The starting design is a minibinder of 73 residues, and its target is a protein-glutamate methylesterase/protein-glutamine glutaminase from Bacteroidota, possibly a single domain of it.

Target: MEQKATQPSFKKILVIDDSATDRYIAKRMAEKYYFAEEIVLQELATTALQYLLSLEGTPHLLPQFIFLDINMPEMNGFEFLEEYAKFSESIKLNCIIMMITSSTHPGDLKRAESNPLVIGFLNKPLSKEKFESIKDEFLLKKH

Starting binder: SSSLKSAIDNFLSFIYAFGSPEKLSYILKYYRGAFSKNRFAFSNQEDRDHFKEFLKRLEILLKKKKKKEKKKQ

The predicted pose of the binder on its target:
């Protein structure tokens, strides 16, 4: 019987959230449930935009998922999306954006759903169940 | 071997799971617009052909999602 080590499902994800507690929870849950090998944390939308832009020439180093908080100081999640929309399609096709929030406001849900760059909308915390759901859908598509 | 093809394949595998028919309609409209206005810089004809096939695969996926929604009604 072949012994297999548990491998992370994804190589890299990016979490953009101004809450140190929520960044910590996301990192710990992604690690514990083997969601990603590398979890990049960004406190500010602006530093996250610069990080992504720096990888334009190396698309294999782009995060496969971006978990984007809505409520952040200076530049909120929807303002992030306005700047992100200006990026090359090579970045935008390589990254799956999932918006995250502490509460589901109907107006925010509607804005997220109508934005073609936003693939999903999740309540915080980023839990075992949410990571497992994403992993399960990915595994089903392999077949 | 095309990195655009790999990006497209990965993108499609994820949006099938998370996209409503309405979401997929927004995505399809967006990328059709990008293609028709040459907002993509294609390195070669093969990549352009991969993107054309991507648009066809999006349309097929949208039809599948619409069928699923009707069956739930």
């Amino acid at each position: 019987m072949e012994q297999k080590a548990t491998q992370p499902s994804f190589k890299k994800i990016l979490v953009i959230d101004d809450s140190a507690t929520d960044r910590y929870i996301a990192k710990r849950m992604a690690e514990k449930y083997y969601f990603a090998e590398e979890i990049v944390l960004q406190e500010l939308a602006t530093t996250a935009l610069q990080y992504l832009l720096s990888l334009e020439g190396t698309p294999h180093l782009l995060p496969q998922f971006i978990f984007l908080d809505i409520n952040m100081p200076e530049m909120n999640g929807f303002e992030f999306l306005e700047e992100y929309a200006k990026f090359s399609e090579s970045i935008k096709l390589n990254c799956i954006i999932m918006m995250i929030t502490s509460s589901t406001h109907p107006g925010d849900l509607k804005r997220a759903e109508s934005n073609p760059l936003v693939i999903g909308f999740l309540n915080k915390p980023l839990s075992k169940e949410k990571f497992e759901s994403i992993k399960d859908e990915f595994l089903l598509k392999k077949h | 071997s095309s990195s655009l093809k790999s990006a497209i394949d990965n993108f499609l595998s994820f949006i099938y799971a998370f996209g409503s028919p309405e979401k997929l309609s927004y995505i399809l409209k967006y990328y059709r617009g990008a293609f028709s206005k040459n907002r993509f810089a294609f390195s070669n004809q093969e990549d352009r052909d991969h993107f054309k096939e991507f648009l066809k695969r999006l349309e097929i996926l949208l039809k599948k999602k619409k069928k699923k929604e009707k069956k739930k009604q």

However believable they look, the structures and binding effects that follow are all computed, not measured.

The binder's first helix lays Phe11, Phe14, Ile15 and Phe18 across a hydrophobic target surface that includes Phe65, Leu93, Ile96, Ile119, Ile134 and Phe138. Its second helix runs along the target's Ala112 to Val118, where binder Lys23 hydrogen-bonds to the backbone, while binder Tyr30 bonds to target Lys92. From the binder's third helix, Phe54 reaches target Leu93. Each mutant is compared with the parent sequence, meaning the best design so far.

Binder Phe14 nestles among the target's Phe10, Phe65, Ile96 and Phe138. What does F14R do? It gives a predicted loss. Arginine still reaches target Ile96 and Phe138, meets Gln64 and hydrogen-bonds to the Asn94 backbone, but that probably cannot repay the cost of putting a charge among hydrophobic side chains.

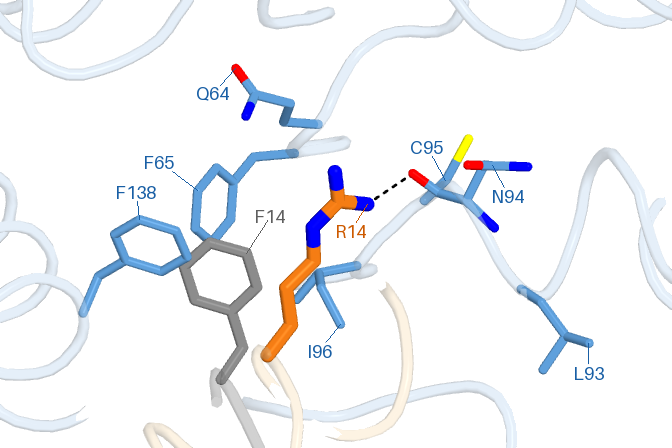
F14R near target Phe65, Ile96 and Phe138, with the old side chain gray, the new one orange and target residues blue. Throughout, dashed lines are the polar contacts of just the one model drawn; some don't hold up in repeat predictions, and the text doesn't count them.

What about A7W with I27W, where binder Ala7 grazes target Leu93 and Asn94, and binder Ile27 rests on target Pro116? Computed binding goes down sharply. No reliable bound arrangement emerges. Tryptophan may be too bulky at either site, but the pair does not tell us which.

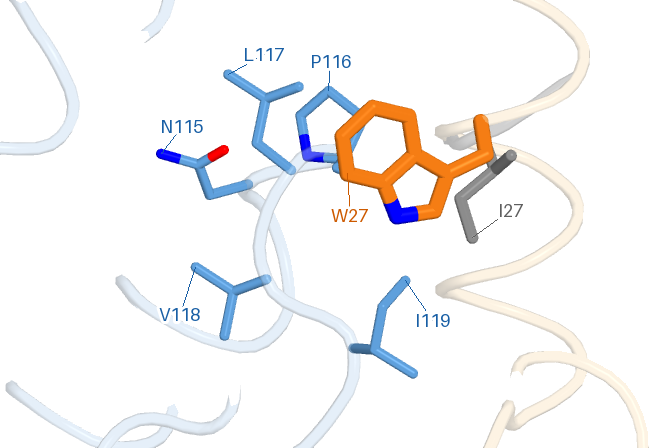
I27W, laid onto the parent's pose, beside target Pro116, Leu117 and Val118.

Binder Tyr31, on the second helix, lies against target Glu89 and Leu93. How does Y31L fare? The predicted loss is large, and the binder can no longer be placed with confidence. Leucine is hydrophobic too, so the site seems to need something more, perhaps tyrosine's reach, flat ring or polar tip.

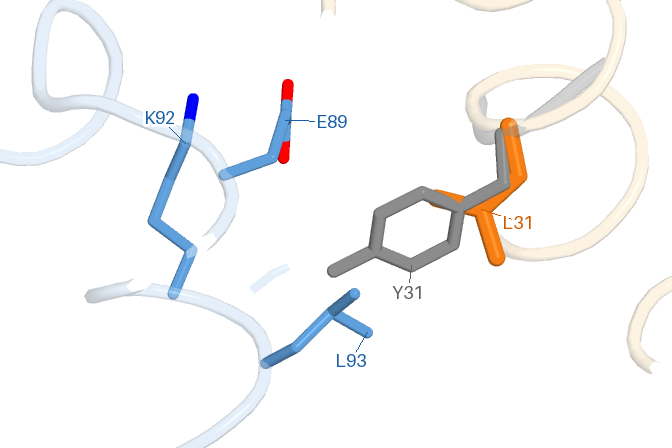
Y31L, superimposed on the parent's pose, with target Glu89, Lys92 and Leu93.

Binder Tyr26 covers target Glu113, Ser114 and Pro116, and Phe40, in a binder loop, touches target Glu89. What follows from Y26K with F40T? This mutant is predicted to bind more tightly and becomes the parent sequence. Lys26 keeps only target Ser114, and Thr40 makes no lasting contact, so packing does not explain the gain. A positive charge near target Glu113 may help, though neither change is tested alone.

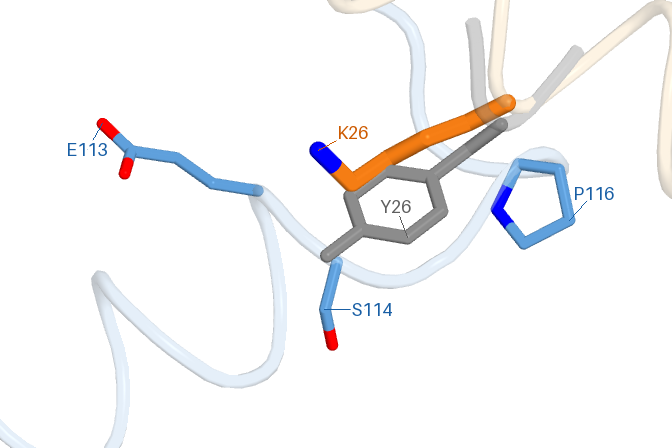
Y26K beside target Glu113, Ser114 and Pro116.

What happens with Y30E, given that binder Tyr30 hydrogen-bonds to target Lys92 and leans on Pro116 and Leu117? The mutant is a poorer predicted binder. Glutamate could in principle pair with the lysine, yet it retains only target Pro116. The ring probably both covers the nonpolar loop residues and holds the hydroxyl in position.

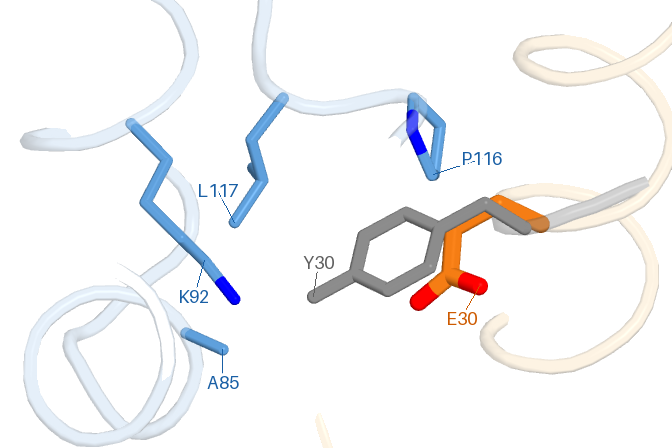
Y30E with target Lys92, Pro116 and Leu117.

Binder Ser2 touches target Pro59, and binder Phe51, on the third helix, touches target Glu89. Where do S2W and F51K take us? Together they are predicted to be neutral, and neither is kept. Trp2 spreads over target Pro59, His60, Ser90 and Asn94, hydrogen-bonding to the last, while Lys51 hardly reaches target Glu89. Binder Phe14 and Phe35 also pick up contacts. The effects may cancel, or each may be small.

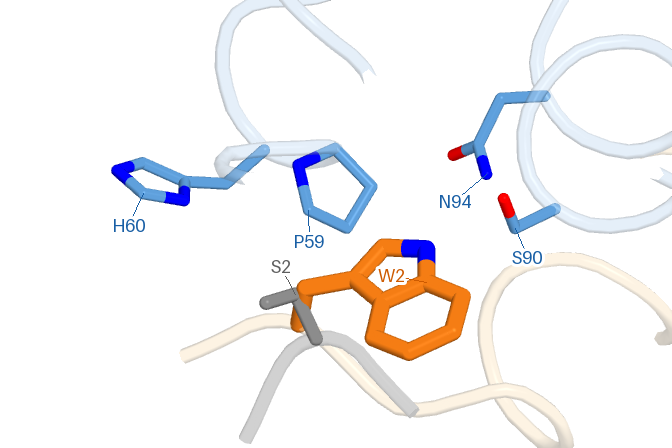
S2W near target Pro59, His60, Ser90 and Asn94, with the old binder laid onto the new pose.

Binder Phe11 and Tyr31 both press on target Leu93, the tyrosine also on Glu89. What if F11I accompanies Y31L? The pair is predicted to be strongly deleterious, with no dependable pose. Since Y31L does this alone, we learn little about isoleucine at position 11.

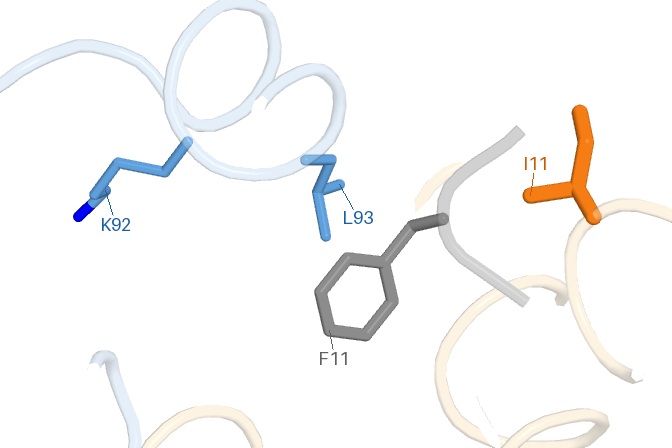
F11I, placed on the parent's pose, next to target Lys92 and Leu93.

How about I8K with F18I, when binder Ile8 only brushes target Leu93 and binder Phe18 sits against target Ile119 and Glu137? A large predicted loss follows, and the binder's placement becomes uncertain. Lysine might disturb the binder's own helix packing, or isoleucine, branched close to the backbone, might fit badly at position 18.

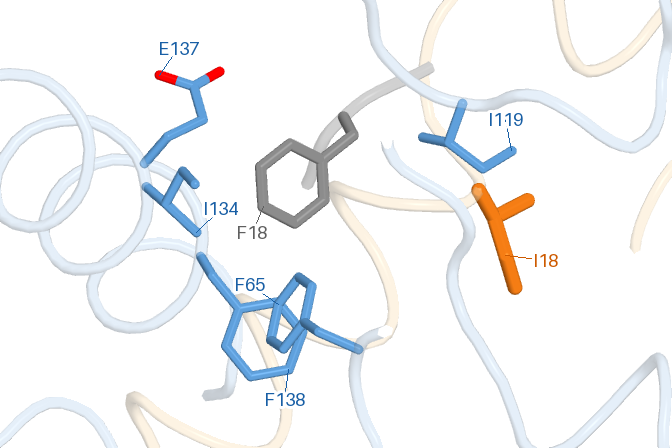
F18I, overlaid on the parent's pose, among target Phe65, Ile119, Ile134 and Glu137.

Binder Ala7 skims target Leu93 and Asn94, and binder Phe11 rests on that same leucine. What do A7I and F11M bring? The mutant is predicted to bind far more weakly. The binder shifts, with Ile7 meeting target Gln64 and Met11 meeting target Phe10 and Ile96. Some contacts appear elsewhere, while binder Ala17, Phe18 and Lys26 each give up a partner. One or both changes may unseat the first helix.

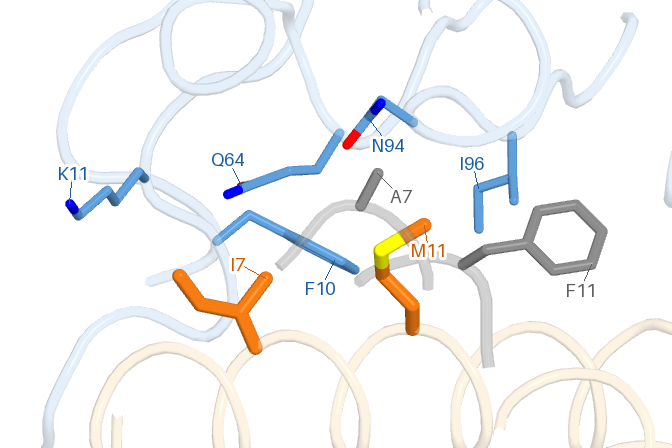
F11M and A7I near target Phe10, Gln64 and Ile96, with the old binder laid onto the new pose.

What does a hydroxyl do in A17S, where binder Ala17 touches target Lys141? Computed binding stays about level, and alanine is retained. Serine hydrogen-bonds to target Glu137, but such a bond may do little more than replace bonds to water.

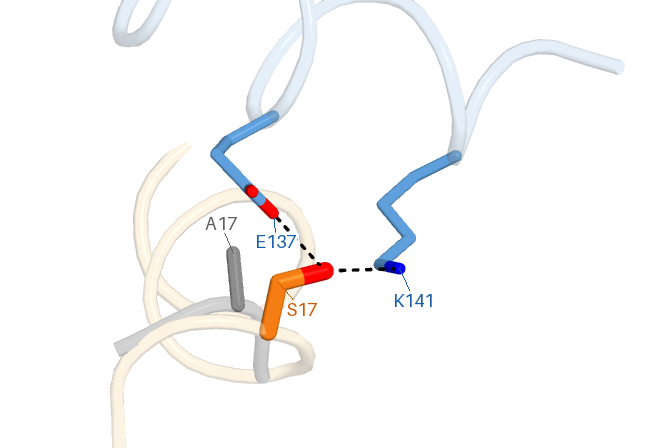
A17S with target Glu137 and Lys141, the old binder superimposed on the new pose.

And what does a hydroxyl do in F54Y, where binder Phe54 lies on target Leu93? Here the predicted loss is large. Tyrosine still touches that leucine, so the contacts offer no explanation. Possibly the hydroxyl is buried without room or a bonding partner.

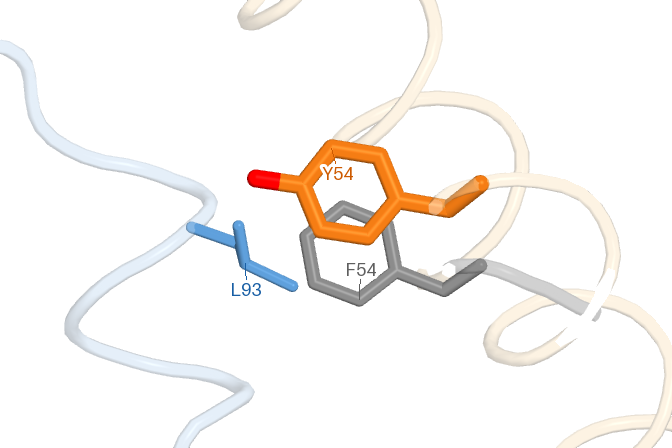
F54Y against target Leu93.

In the current parent sequence, binder Phe14 contacts target Ile96 and Phe138. How does F14M compare? Computed binding goes up, and the change is carried forward. Methionine holds both partners and also reaches target Phe10 and Phe65. Its flexible, unbranched, nonpolar chain probably follows this surface better than a rigid ring.

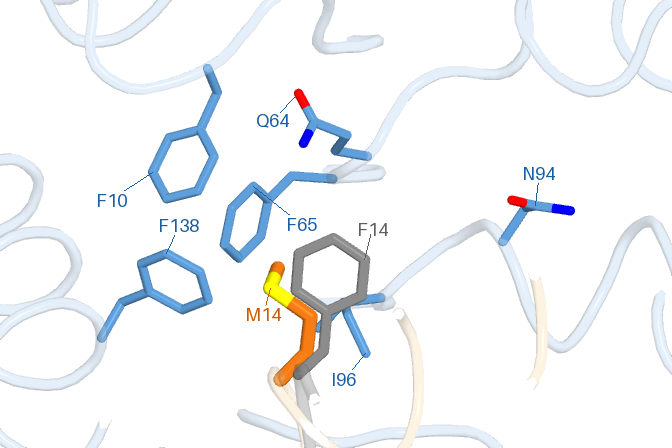
F14M among target Phe10, Phe65, Ile96 and Phe138.

With binder Met14 in that cluster and binder Asn10 just skirting target Leu93 and Asn94, what comes of N10S with M14N? The combination is predicted to be deleterious. Ser10 remains as marginal as its predecessor, while Asn14 keeps only target Ile96. A short polar side chain in a hydrophobic site is the likelier cause, though it is not isolated.

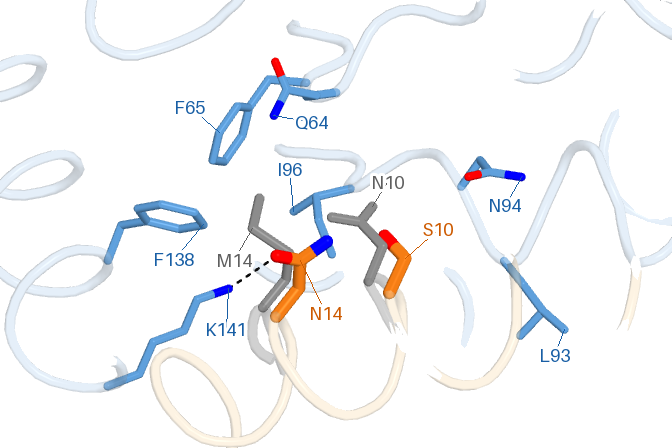
M14N and N10S with target Phe65, Leu93, Asn94, Ile96 and Phe138.

What if both replacements are nonpolar, A7V and M14I, at the binder alanine that grazes target Ser90, Leu93 and Asn94 and at the same methionine? This mutant is predicted to bind more weakly. Val7 settles onto target Leu93 and Asn94, but Ile14 loses target Phe10 and Phe65. That suggests reach matters at position 14 as well as hydrophobicity, although valine may share the blame.

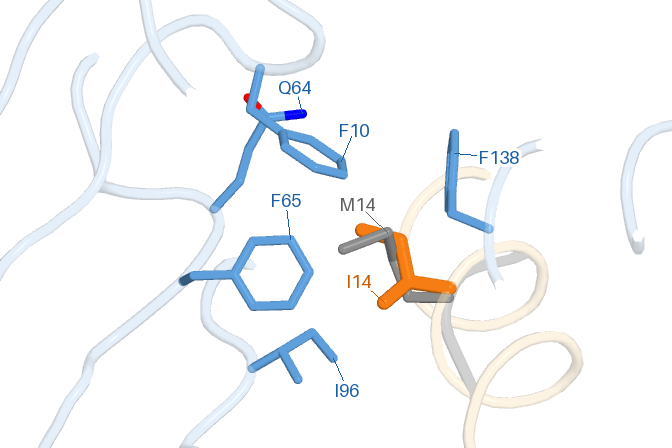
M14I amid target Phe10, Phe65, Ile96 and Phe138.

Binder Ala17 now lies against target Glu137 and Phe138, beside the cluster that holds binder Met14. What results from M14L with A17R? We get a much poorer predicted binder. Leu14 holds only target Ile96 and Phe138, Arg17 scarcely engages target Asp136, Glu137 and Leu140, and binder Phe18 loses target Phe65, Met98 and Ile134. Leucine's shorter reach, arginine's bulk or both may loosen this end of the helix.

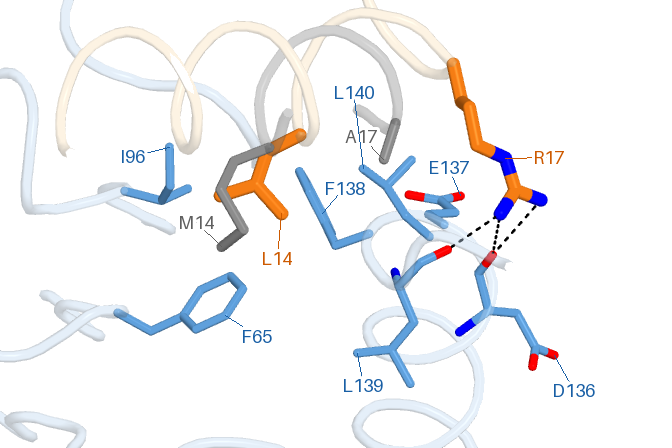
M14L and A17R near target Ile96, Asp136, Glu137 and Phe138.

Binder Lys23 hydrogen-bonds to the backbone of target Ala112, Glu113, Asn115 and Val118, while binder Tyr31 still covers target Glu89 and Leu93. What do K23W and Y31L do together? Computed binding goes down steeply. The binder moves, Trp23 meets target Ile119, Leu31 keeps only target Leu93, and the first helix's contacts rearrange. Tryptophan cannot mimic an ammonium group among backbone carbonyls, but Y31L is already very costly alone, so the share of K23W is unknown.

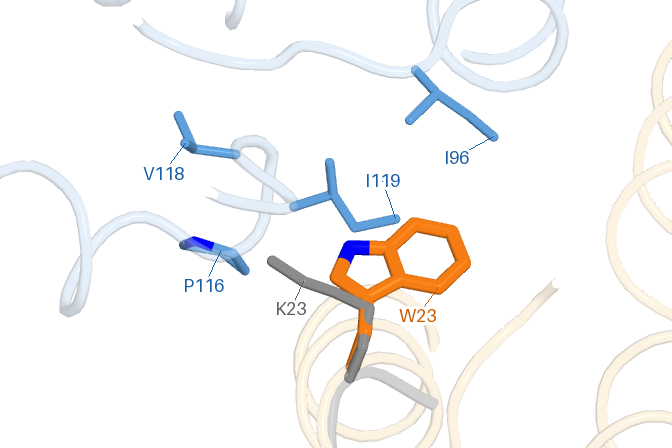
K23W near target Pro116, Val118 and Ile119, with the old binder laid onto the new pose.

What about S43K, at a binder loop serine with no consistent target partner? Predicted binding is essentially unchanged, and the parent sequence stands. Lysine finds no partner either, probably remaining in solvent, and binder Phe18 parts from target Phe138 at no evident cost.

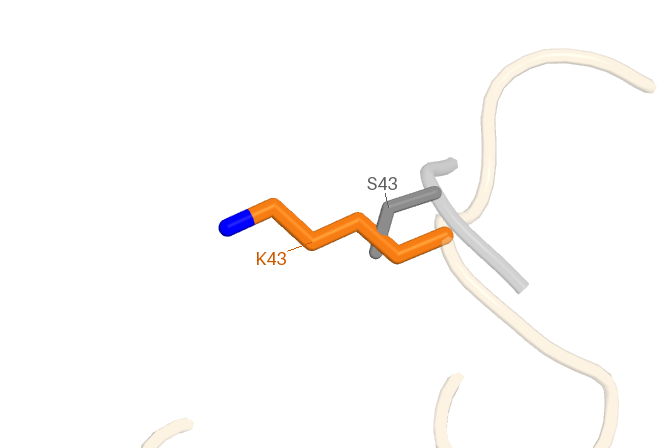
S43K, with no target residue close enough to be drawn.

Binder Phe11 now rests on target Leu93 and Ile96. How does F11Y turn out? It is predicted to be beneficial and joins the parent sequence. Tyrosine keeps both partners, while binder Lys23 gains packing against target Val118 and binder Phe51 against target Leu93. The hydroxyl shows no bond to the target, so the gain may come from a subtly better seating around the preserved ring.

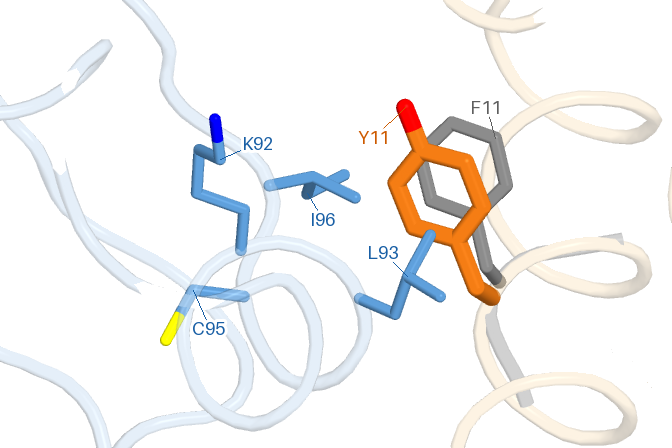
F11Y beside target Lys92, Leu93, Cys95 and Ile96.

Binder Phe18 touches target Phe65, Met98, Ile134, Glu137 and Phe138, whereas binder Thr40 has no regular partner. What do F18L and T40I yield? They give a predicted gain, and both are kept. Leu18 confines itself to target Phe65 and Ile134, and Ile40 takes up target Glu89 as binder Phe51 leaves it. Binder Ala17 and Lys26 gain target Lys141 and Glu113, respectively. The smaller leucine may let the helix settle, or isoleucine may add useful packing, but the credit cannot be divided.

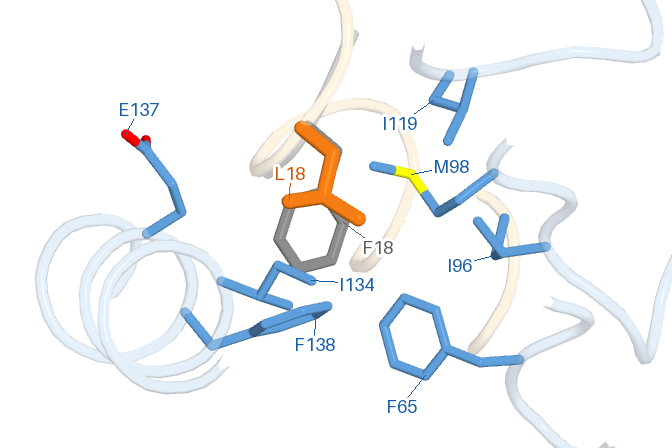
F18L among target Phe65, Met98, Ile134, Glu137 and Phe138.

The best design overall carries F11Y, F14M, F18L, Y26K and F40I, the last by way of threonine. It is a far better predicted binder than the start, and its interface is modelled with confidence.

Final binder: SSSLKSAIDNYLSMIYALGSPEKLSKILKYYRGAFSKNRIAFSNQEDRDHFKEFLKRLEILLKKKKKKEKKKQ

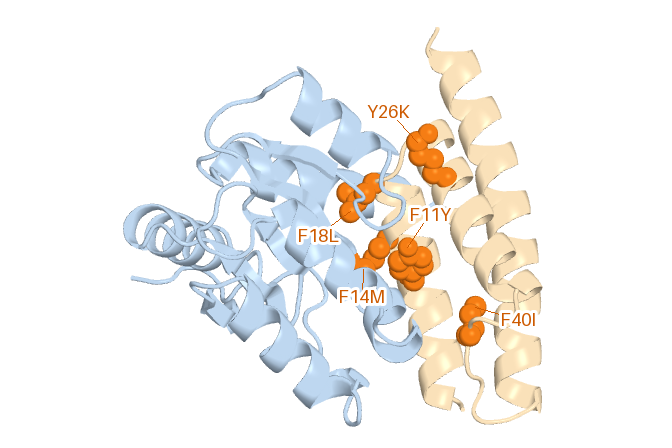
The whole final complex, with the target pale blue, the binder pale orange and side chains that differ from the start as orange spheres.

So what does this target want from a binder? The predictions favor a closely fitted, largely nonpolar first helix over the target's Phe65, Leu93, Ile96, Ile119, Ile134 and Phe138. On the binder, that means a ring at position 11, preferably tyrosine, long and flexible methionine at 14, and a small residue at 17. Leucine suits 18, at least alongside isoleucine at 40. The predictions also favor binder Tyr31 and Phe54 around target Leu93, and binder Tyr30 spanning target Lys92, Pro116 and Leu117. Binder Lys23 still bonds to the target's backbone in the best design and looks worth keeping, as does Lys26 near target Glu113, though neither is tested alone.

They disfavor arginine at binder position 14, glutamate at 30, leucine at 31 and tyrosine at 54. Less certainly, because the evidence comes from paired changes, they argue against shorter side chains at 14, losing the ring at 11, and extra bulk at 7, 17 or 27. Added contacts at the rim bring no clear predicted benefit in the mutants with Trp2 or Ser17, so the fit at the hydrophobic center appears to deserve the closest attention.